# Antibody Fv edits against a bacterial DUF6306 domain-containing protein

Target, a DUF6306 domain-containing protein: MIRMSDENVARLNELLMAERAGVEVGAALKKNVPKGFFRNHLTKIEADEAVSCAVLERGVRALGGVPVAGQNDFAEKVMALPTLVERLDLLARGQAWVVKRIDVLLAEPLAEETMSELQEMRKEHVENIDWCNEQVAELRAEG

Starting Fv, with heavy chain (HC) and light chain (LC) each numbered sequentially: VH: QVQLVQSGAEVKKPGASVKVSCKASGYTFTNQNIVWVRQAPGQGLEWMGDLDPEEGEKFYSENFKGRVTMTRDTSTSTVYMELSSLRSEDTAVYYCARLPFSMPGFDHWGQGTLVTVSS VL: DIQMTQSPSSLSASVGDRVTITCQASQDIDKKLSWYQQKPGKAPKLLIYYADDLHDGVPSRFSGSGSGQDYTLTISSLQPEDFATYYCLQVDDDAETFGQGTKLEIK

In silico complex, binder last:
């Protein structure tokens, strides 16, 4: 029998593996980007994804679960794309996938602190999606 | 068309300062770094520094730190490089160039500004 | 600071020759290297970025290779307009460093 808390542990752990992959993507993308505001924002994305990992680990433990190890294959998929434009576009879509899952969790009876942290995590993801989409548009306009 | 158009040639005496302008067009000015590179007569290229026009952050070469100031005016899409305490060794062509965030290369260059320092 | 050592300092070659120019970095620069061509009285022109990516509008006879500390620019069949000075450039977090240049002259 699956309890509702076991289902929410699985949801949080799924996001945890995705966010760990997101940290790797942020680090990998900025490696070949010159210093300046663009690289600074990739550093922000990497840091936001790392904070999200901590949020998700706390959320899993608050439900009595155990944080899983490892990451999903998102970083491999992003870095297999040949251009920065394609990589940023896929990163934005991955962050949108996370926002949808956060919205599912925000409808669940989670601890008040977990709910508050997920709301902040959601806000950061939306900001970073908007930024990625703006940069994709700029890069495409330059040709 | 991406263009970088620099101010005209200058003749200065030792100890003076020079301020060279670089006006950018054909792209979103605040999205790409502007770099300054100089070339003394018969010599190679020497990096002087970078400016991030979005945040105004500056990265100066140690060879020029204390004598170089880089500024920008986002309303006119213009970057300025000021070199103070000029010496005869500062006689050179001064270039601005664009360093895009998408690649590590100076993809567009200004036409150059000759600065001559002589007594 | 990263040091860039470019070889040779000068080179004489004939139209149609294959030419190679090398740059060695004092540390691994992970292909953060670009190549420039400069003709007298002109600004430099970008040829290659990311060590081996050809910039738009550059003829395919130009190619780049290398990794780690060692990088090469190759011109497969020299043309009259290729006689110029060539520079490598590395870009890191804090500084950019040019090689000292290679003057390519007609034989």

All structures and binding effects here are model predictions, so experiments might show something different.

## Step 1: LC K32->Q

LC K32->Q, in CDR-L1, is predicted to impair binding. The lysine donates a hydrogen bond to the backbone of target K31. Glutamine is shorter and neutral and may not maintain that bond, but the edited complex cannot be modelled reliably enough to tell. The starting Fv remains the working design.

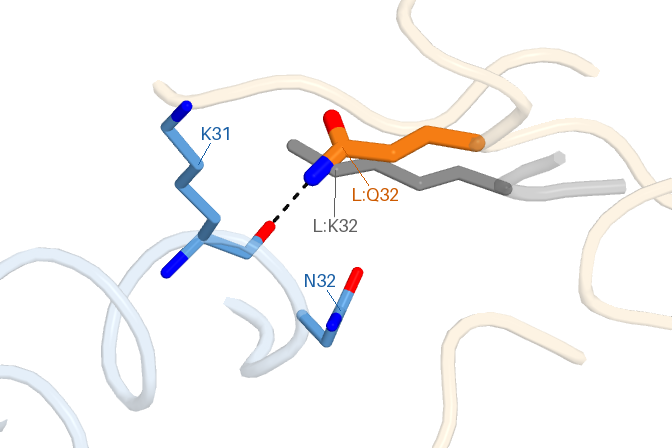
LC K32->Q beside target K31 and N32, with the old side chain in gray, the new one in orange and target residues in blue. These views use one predicted model apiece and draw its polar contacts as dashes; a bond that most other predictions lack is treated as absent in the text.

## Step 2: HC F59->H + LC D94->S

With HC F59->H + LC D94->S, the Fv is expected to be a weaker binder. HC F59 in CDR-H2 rests against target K35, which LC D94 in CDR-L3 only grazes. Trading a nonpolar ring for a polar one and removing a negative charge could each cost something beside a lysine. The new binding geometry is uncertain, however, and the effects cannot be separated. Both edits are dropped.

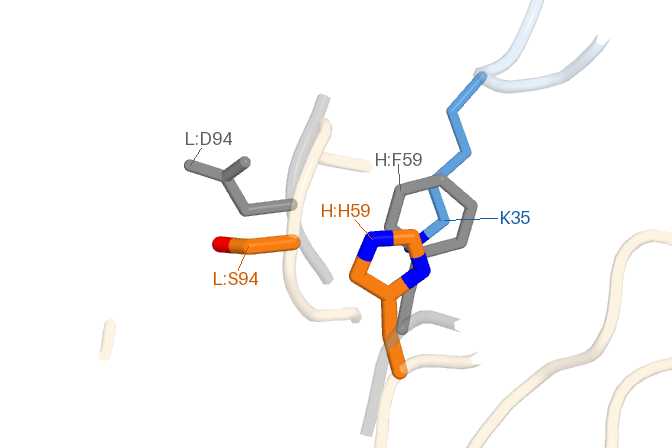
HC F59->H + LC D94->S, with target K35.

## Step 3: HC D50->Y

HC D50->Y is computed to be unfavorable. This CDR-H2 aspartate forms a salt bridge with target K35, which a bulky, uncharged tyrosine cannot reproduce. Lost charge pairing is a plausible cause, although no dependable structure emerges for the variant. The aspartate stays.

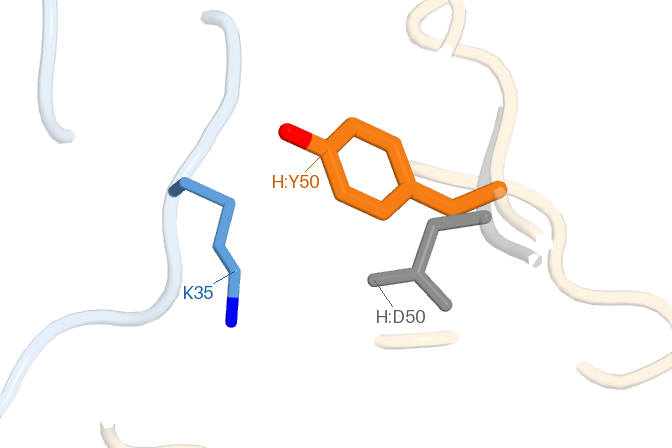
HC D50->Y, with target K35.

## Step 4: HC E54->K

Reversing a charge in CDR-H2 with HC E54->K is expected to help. Both side chains lie against target F37, so direct contacts do not explain the gain. A positive charge may suit the surroundings better, since both this loop and the nearby target helix carry several acidic residues. The lysine enters the working design.

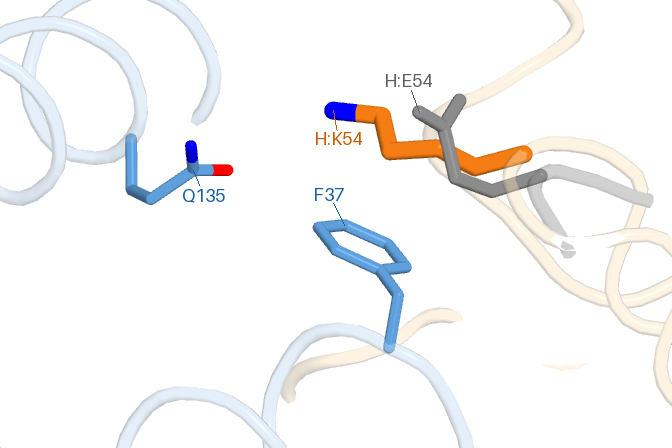
HC E54->K, with target F37 and Q135.

## Step 5: HC Q32->H + LC A95->S

Together, HC Q32->H + LC A95->S are predicted to improve binding. In CDR-H1, histidine retains the hydrogen bond that glutamine makes to target E142. In CDR-L3, serine only brushes target K35, as alanine does. These similar contacts reveal neither the reason for the gain nor which edit supplies it. Both are carried forward.

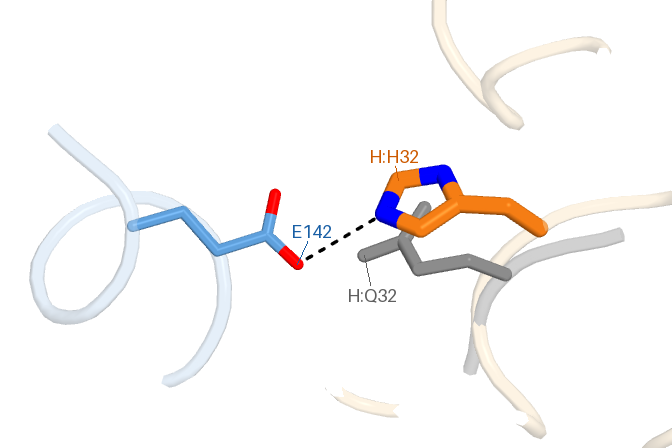
HC Q32->H, with target E142.

## Step 6: HC D52->T

HC D52->T is expected to make little difference. The CDR-H2 aspartate sits against target G36 and F37 and hydrogen-bonds to the F37 backbone, whereas threonine only skims target K35 and G36. HC E57 also loses its hydrogen bond to target N40. Neighbors seem to compensate: HC E55 takes over the backbone bond, and HC D50 settles against target K35. The working design keeps aspartate.

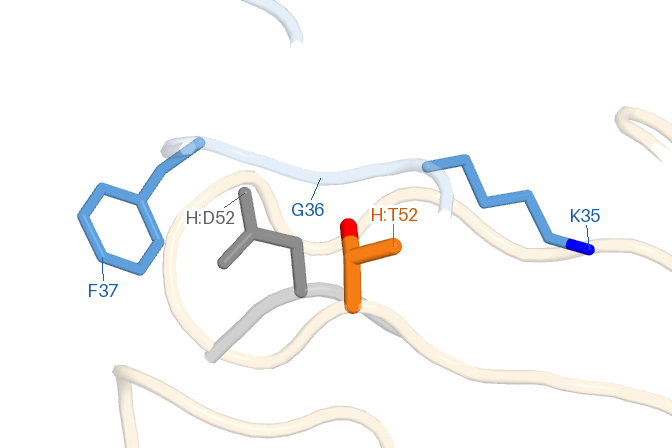
HC D52->T, with target K35, G36 and F37.

## Step 7: LC D92->E

Lengthening a CDR-L3 side chain with LC D92->E is computed to be roughly neutral. The aspartate has only marginal contact with target K35, and glutamate finds no lasting partner, while HC D50 gains packing against that lysine. The position appears peripheral, and the edit is not kept.

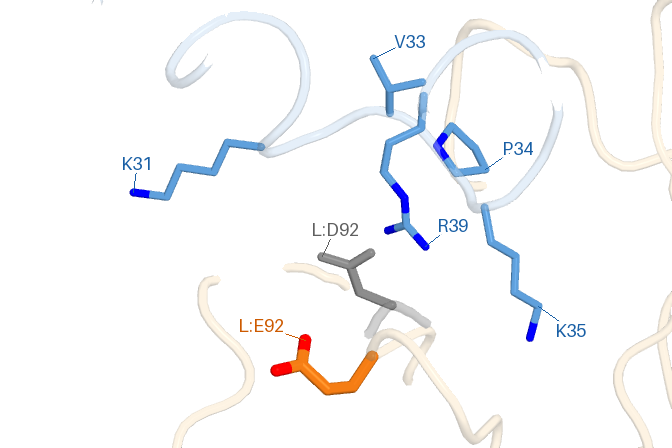
LC D92->E, with target K31, V33, P34, K35 and R39.

## Step 8: HC P104->M

HC P104->M, in CDR-H3, gives what is expected to be a stronger binder. Proline hardly reaches target N32 and P34, but methionine lies along N32, V33 and P34. Its long, flexible, nonpolar side chain probably fills space left open where the target helix turns into a loop.

Other contacts shift too. The HC T28 backbone gains a hydrogen bond to target E142, HC K54 forms a salt bridge with target E138, and HC F59 meets target G36. Meanwhile, hydrogen bonds from HC N31 to target E138 and from HC E55 to target N40 disappear, as does contact between HC F101 and target F37. Methionine joins the working design.

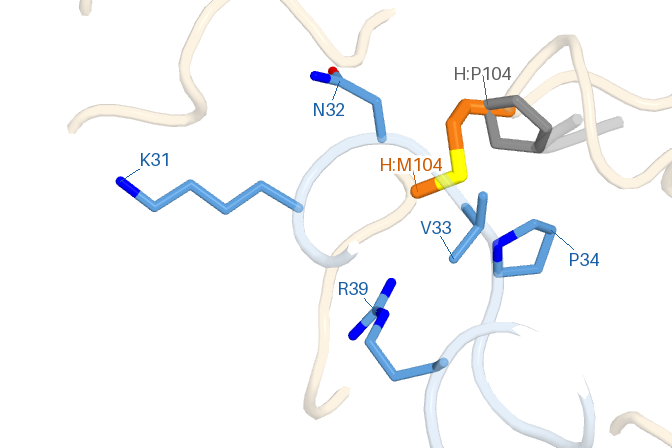
HC P104->M, with target K31, N32, V33, P34 and R39.

## Step 9: HC D52->Y

HC D52->Y is predicted to impair binding severely. Tyrosine presses against target K35 and G36 but gives up aspartate's packing and backbone hydrogen bond at target F37. The links from HC T28 to target E142, HC K54 to target E138 and HC E57 to target N40 also go. New contacts from HC F101 to target F37 and LC Y50 to target N32 do not make up for them.

Threonine also lacks the F37 bond yet is tolerated, so the likelier problem is a large ring displacing the binder from this target loop. The edit is discarded.

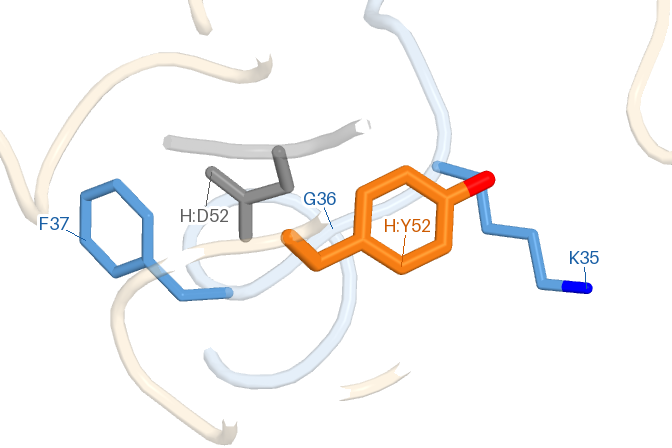
HC D52->Y, with target K35, G36 and F37.

## Step 10: HC F59->H + HC M104->V

The combination HC F59->H + HC M104->V is computed to be strongly unfavorable. Histidine still contacts target K35 but loses G36. The short valine only grazes target N32 and P34, much as proline does.

Elsewhere, HC T28 and K54 lose their bonds to target E142 and E138, HC F101 shifts from target L84 to F37, and LC K32 approaches the like-charged target R39. HC N31 regains its bond to target E138. The result fits a need for reach at HC 104, but histidine may share the blame, and neither edit is kept.

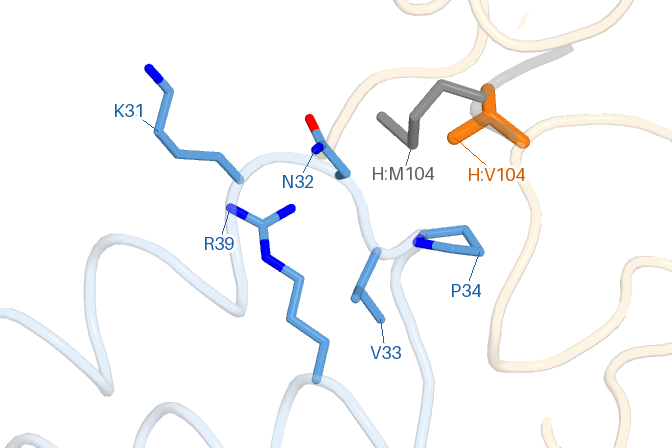
HC M104->V, with target K31, N32, V33, P34 and R39.

## Step 11: HC N31->L + HC F101->V

HC N31->L + HC F101->V is expected to help. The CDR-H1 asparagine touches target L139 and hydrogen-bonds to target E142. Leucine gives up that bond and nestles against target F38, E138 and L139. In CDR-H3, valine keeps phenylalanine's contacts with target F38 and L84 and exchanges L139 for V33.

The aliphatic side chains may divide this hydrophobic patch more comfortably, enough to offset the loss of the salt bridge between HC K54 and target E138. Neither edit is tested alone, and both pass into the working design.

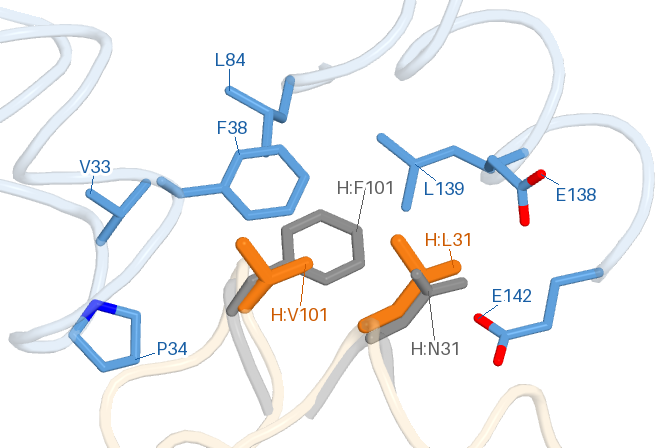
HC F101->V + HC N31->L, with target V33, P34, F38, L84, E138, L139 and E142.

## Step 12: HC T28->S + HC H32->S

A weaker binder is expected from HC T28->S + HC H32->S. Both original CDR-H1 residues rest against target E142 and hydrogen-bond to it. Serine at HC 28 preserves the backbone bond but not the packing, and serine at HC 32 makes no persistent contact. Stripping cover from this glutamate probably outweighs a new contact between LC K32 and target K31, though each edit's share is unknown. The pair is dropped.

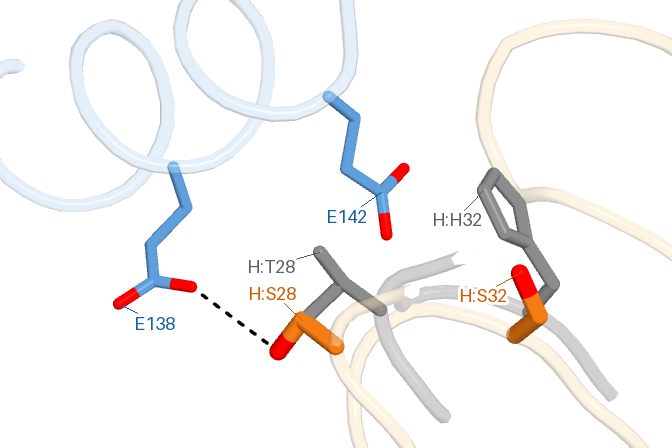
HC T28->S + HC H32->S, with target E138 and E142.

## Step 13: HC E55->L

HC E55->L leaves predicted binding about the same. Glutamate and leucine both lean on target F37, suggesting that this CDR-H2 position contributes mainly through side-chain carbons, which either residue provides. The working design is unchanged.

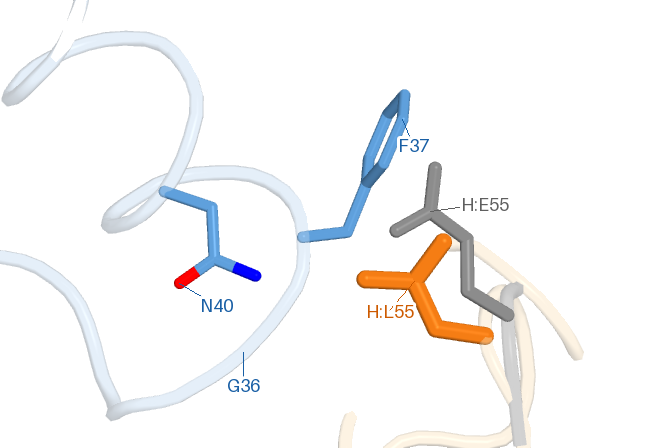
HC E55->L, with target G36, F37 and N40.

## Step 14: HC Y27->R

HC Y27->R, in CDR-H1, is expected to hurt. Tyrosine lies just within reach of target E142, whereas arginine contacts target A141. HC R98 gains a salt bridge with target E142, but the HC T28 backbone loses its bond to that residue. The tyrosine may matter mostly for supporting the shape of its own loop, and it is retained.

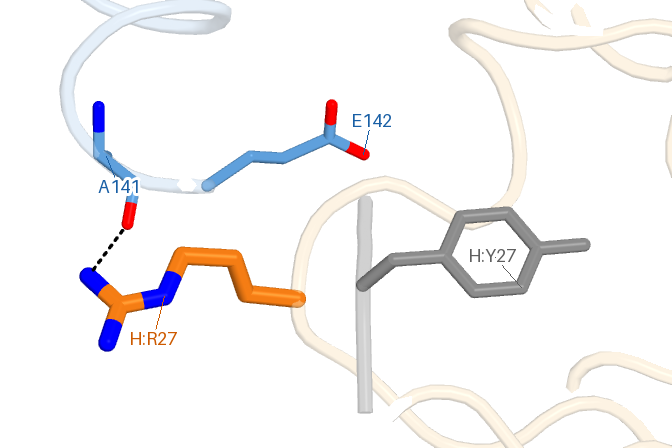
HC Y27->R, with target A141 and E142 and the old binder laid onto the new pose.

## Step 15: HC S102->E

For HC S102->E, in CDR-H3, the computed effect is negligible. Glutamate keeps serine's contact with target L84 and adds a hydrogen bond to its backbone, while HC V101 loses contact with target V33. The gain and loss may cancel, and serine stays.

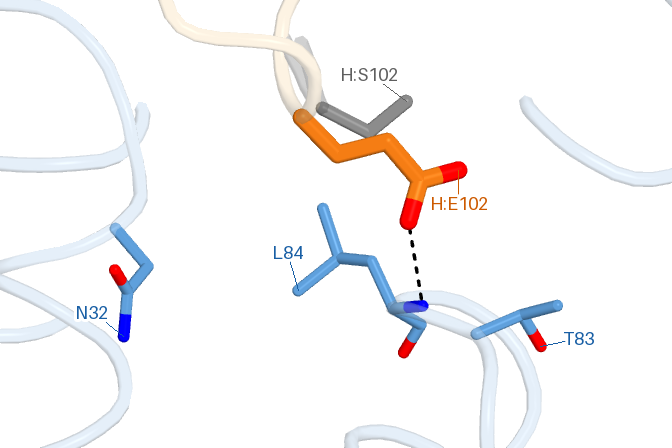
HC S102->E, with target N32, T83 and L84.

## Step 16: HC T28->K

HC T28->K is predicted neither to improve nor to impair binding appreciably. Lysine preserves the backbone hydrogen bond to target E142 but moves its packing to target E138, with which it forms a salt bridge. Such a pairing may barely repay the cost of shedding water and ordering a long side chain. Threonine remains.

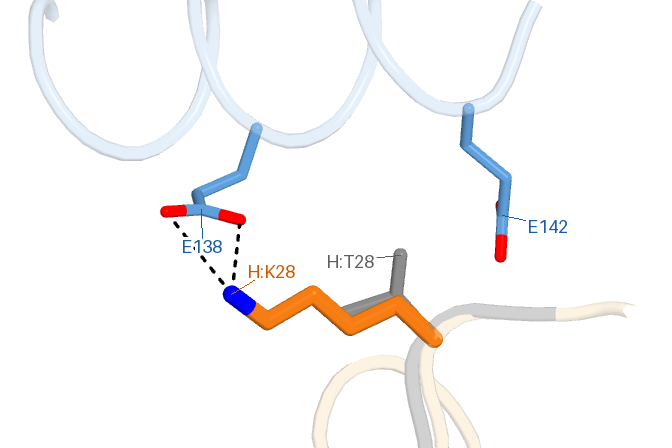
HC T28->K, with target E138 and E142.

## Step 17: HC M103->Q

With HC M103->Q, the Fv is expected to bind about as well as before. This CDR-H3 methionine has no consistent target contact, and glutamine only brushes target P34. LC K32 moves near the positive target R39 without evident net cost. The edit is not adopted.

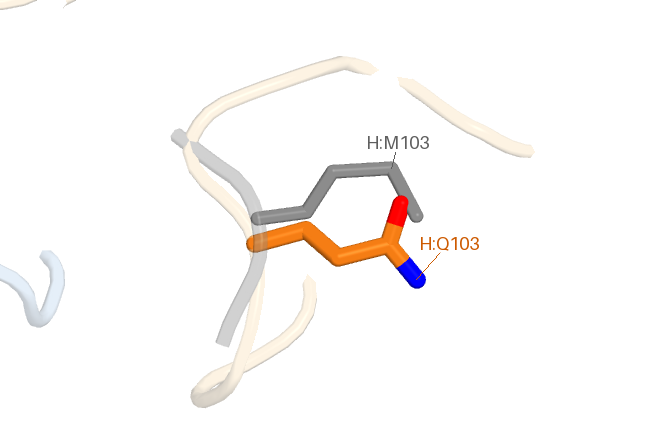
Close-up of HC M103->Q, with no target residue near enough to be drawn.

## The resulting design and what the target wants

The best design is the working design from step 11, carrying HC N31->L + HC Q32->H + HC E54->K + HC F101->V + HC P104->M + LC A95->S. It is expected to be a much stronger binder than the starting Fv, and its interface is modelled with confidence.

Final sequence: VH: QVQLVQSGAEVKKPGASVKVSCKASGYTFTLHNIVWVRQAPGQGLEWMGDLDPKEGEKFYSENFKGRVTMTRDTSTSTVYMELSSLRSEDTAVYYCARLPVSMMGFDHWGQGTLVTVSS VL: DIQMTQSPSSLSASVGDRVTITCQASQDIDKKLSWYQQKPGKAPKLLIYYADDLHDGVPSRFSGSGSGQDYTLTISSLQPEDFATYYCLQVDDDSETFGQGTKLEIK

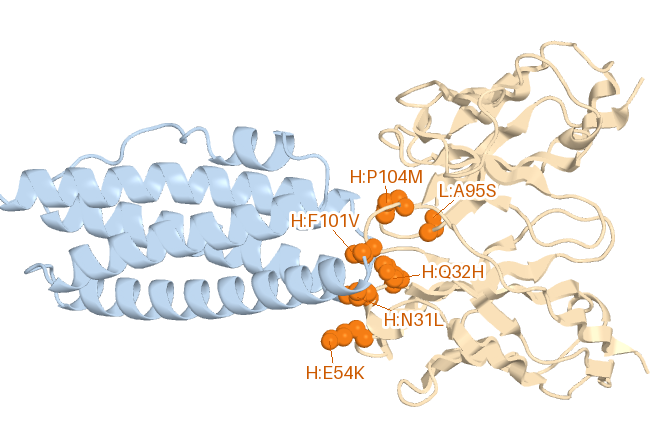
The whole final complex, with the target in pale blue, the binder in pale orange and side chains that differ from the start as orange spheres.

The predictions favor a long nonpolar side chain at HC 104 along target N32 to P34, and the aliphatic pair HC L31 and V101 over the patch formed by target V33, F38, L84 and L139. They favor keeping acidic partners for target K35, namely HC D50 and the untested LC E96, with HC F59 alongside. Around target G36 and F37, they favor a small residue at HC 52 and lysine over glutamate at HC 54. Polar anchors complete the modelled interface: the HC T28 backbone and HC H32 hold target E142, and LC K32 holds the target K31 backbone.

The predictions argue against tyrosine at HC 50 or 52, against replacing LC K32 with glutamine or HC Y27 with arginine, and against shrinking HC 28 and 32 together. Both combinations containing HC F59->H also fare worse. An added hydrogen bond or salt bridge, as at HC 102 or 28, brings no computed gain when it displaces existing packing.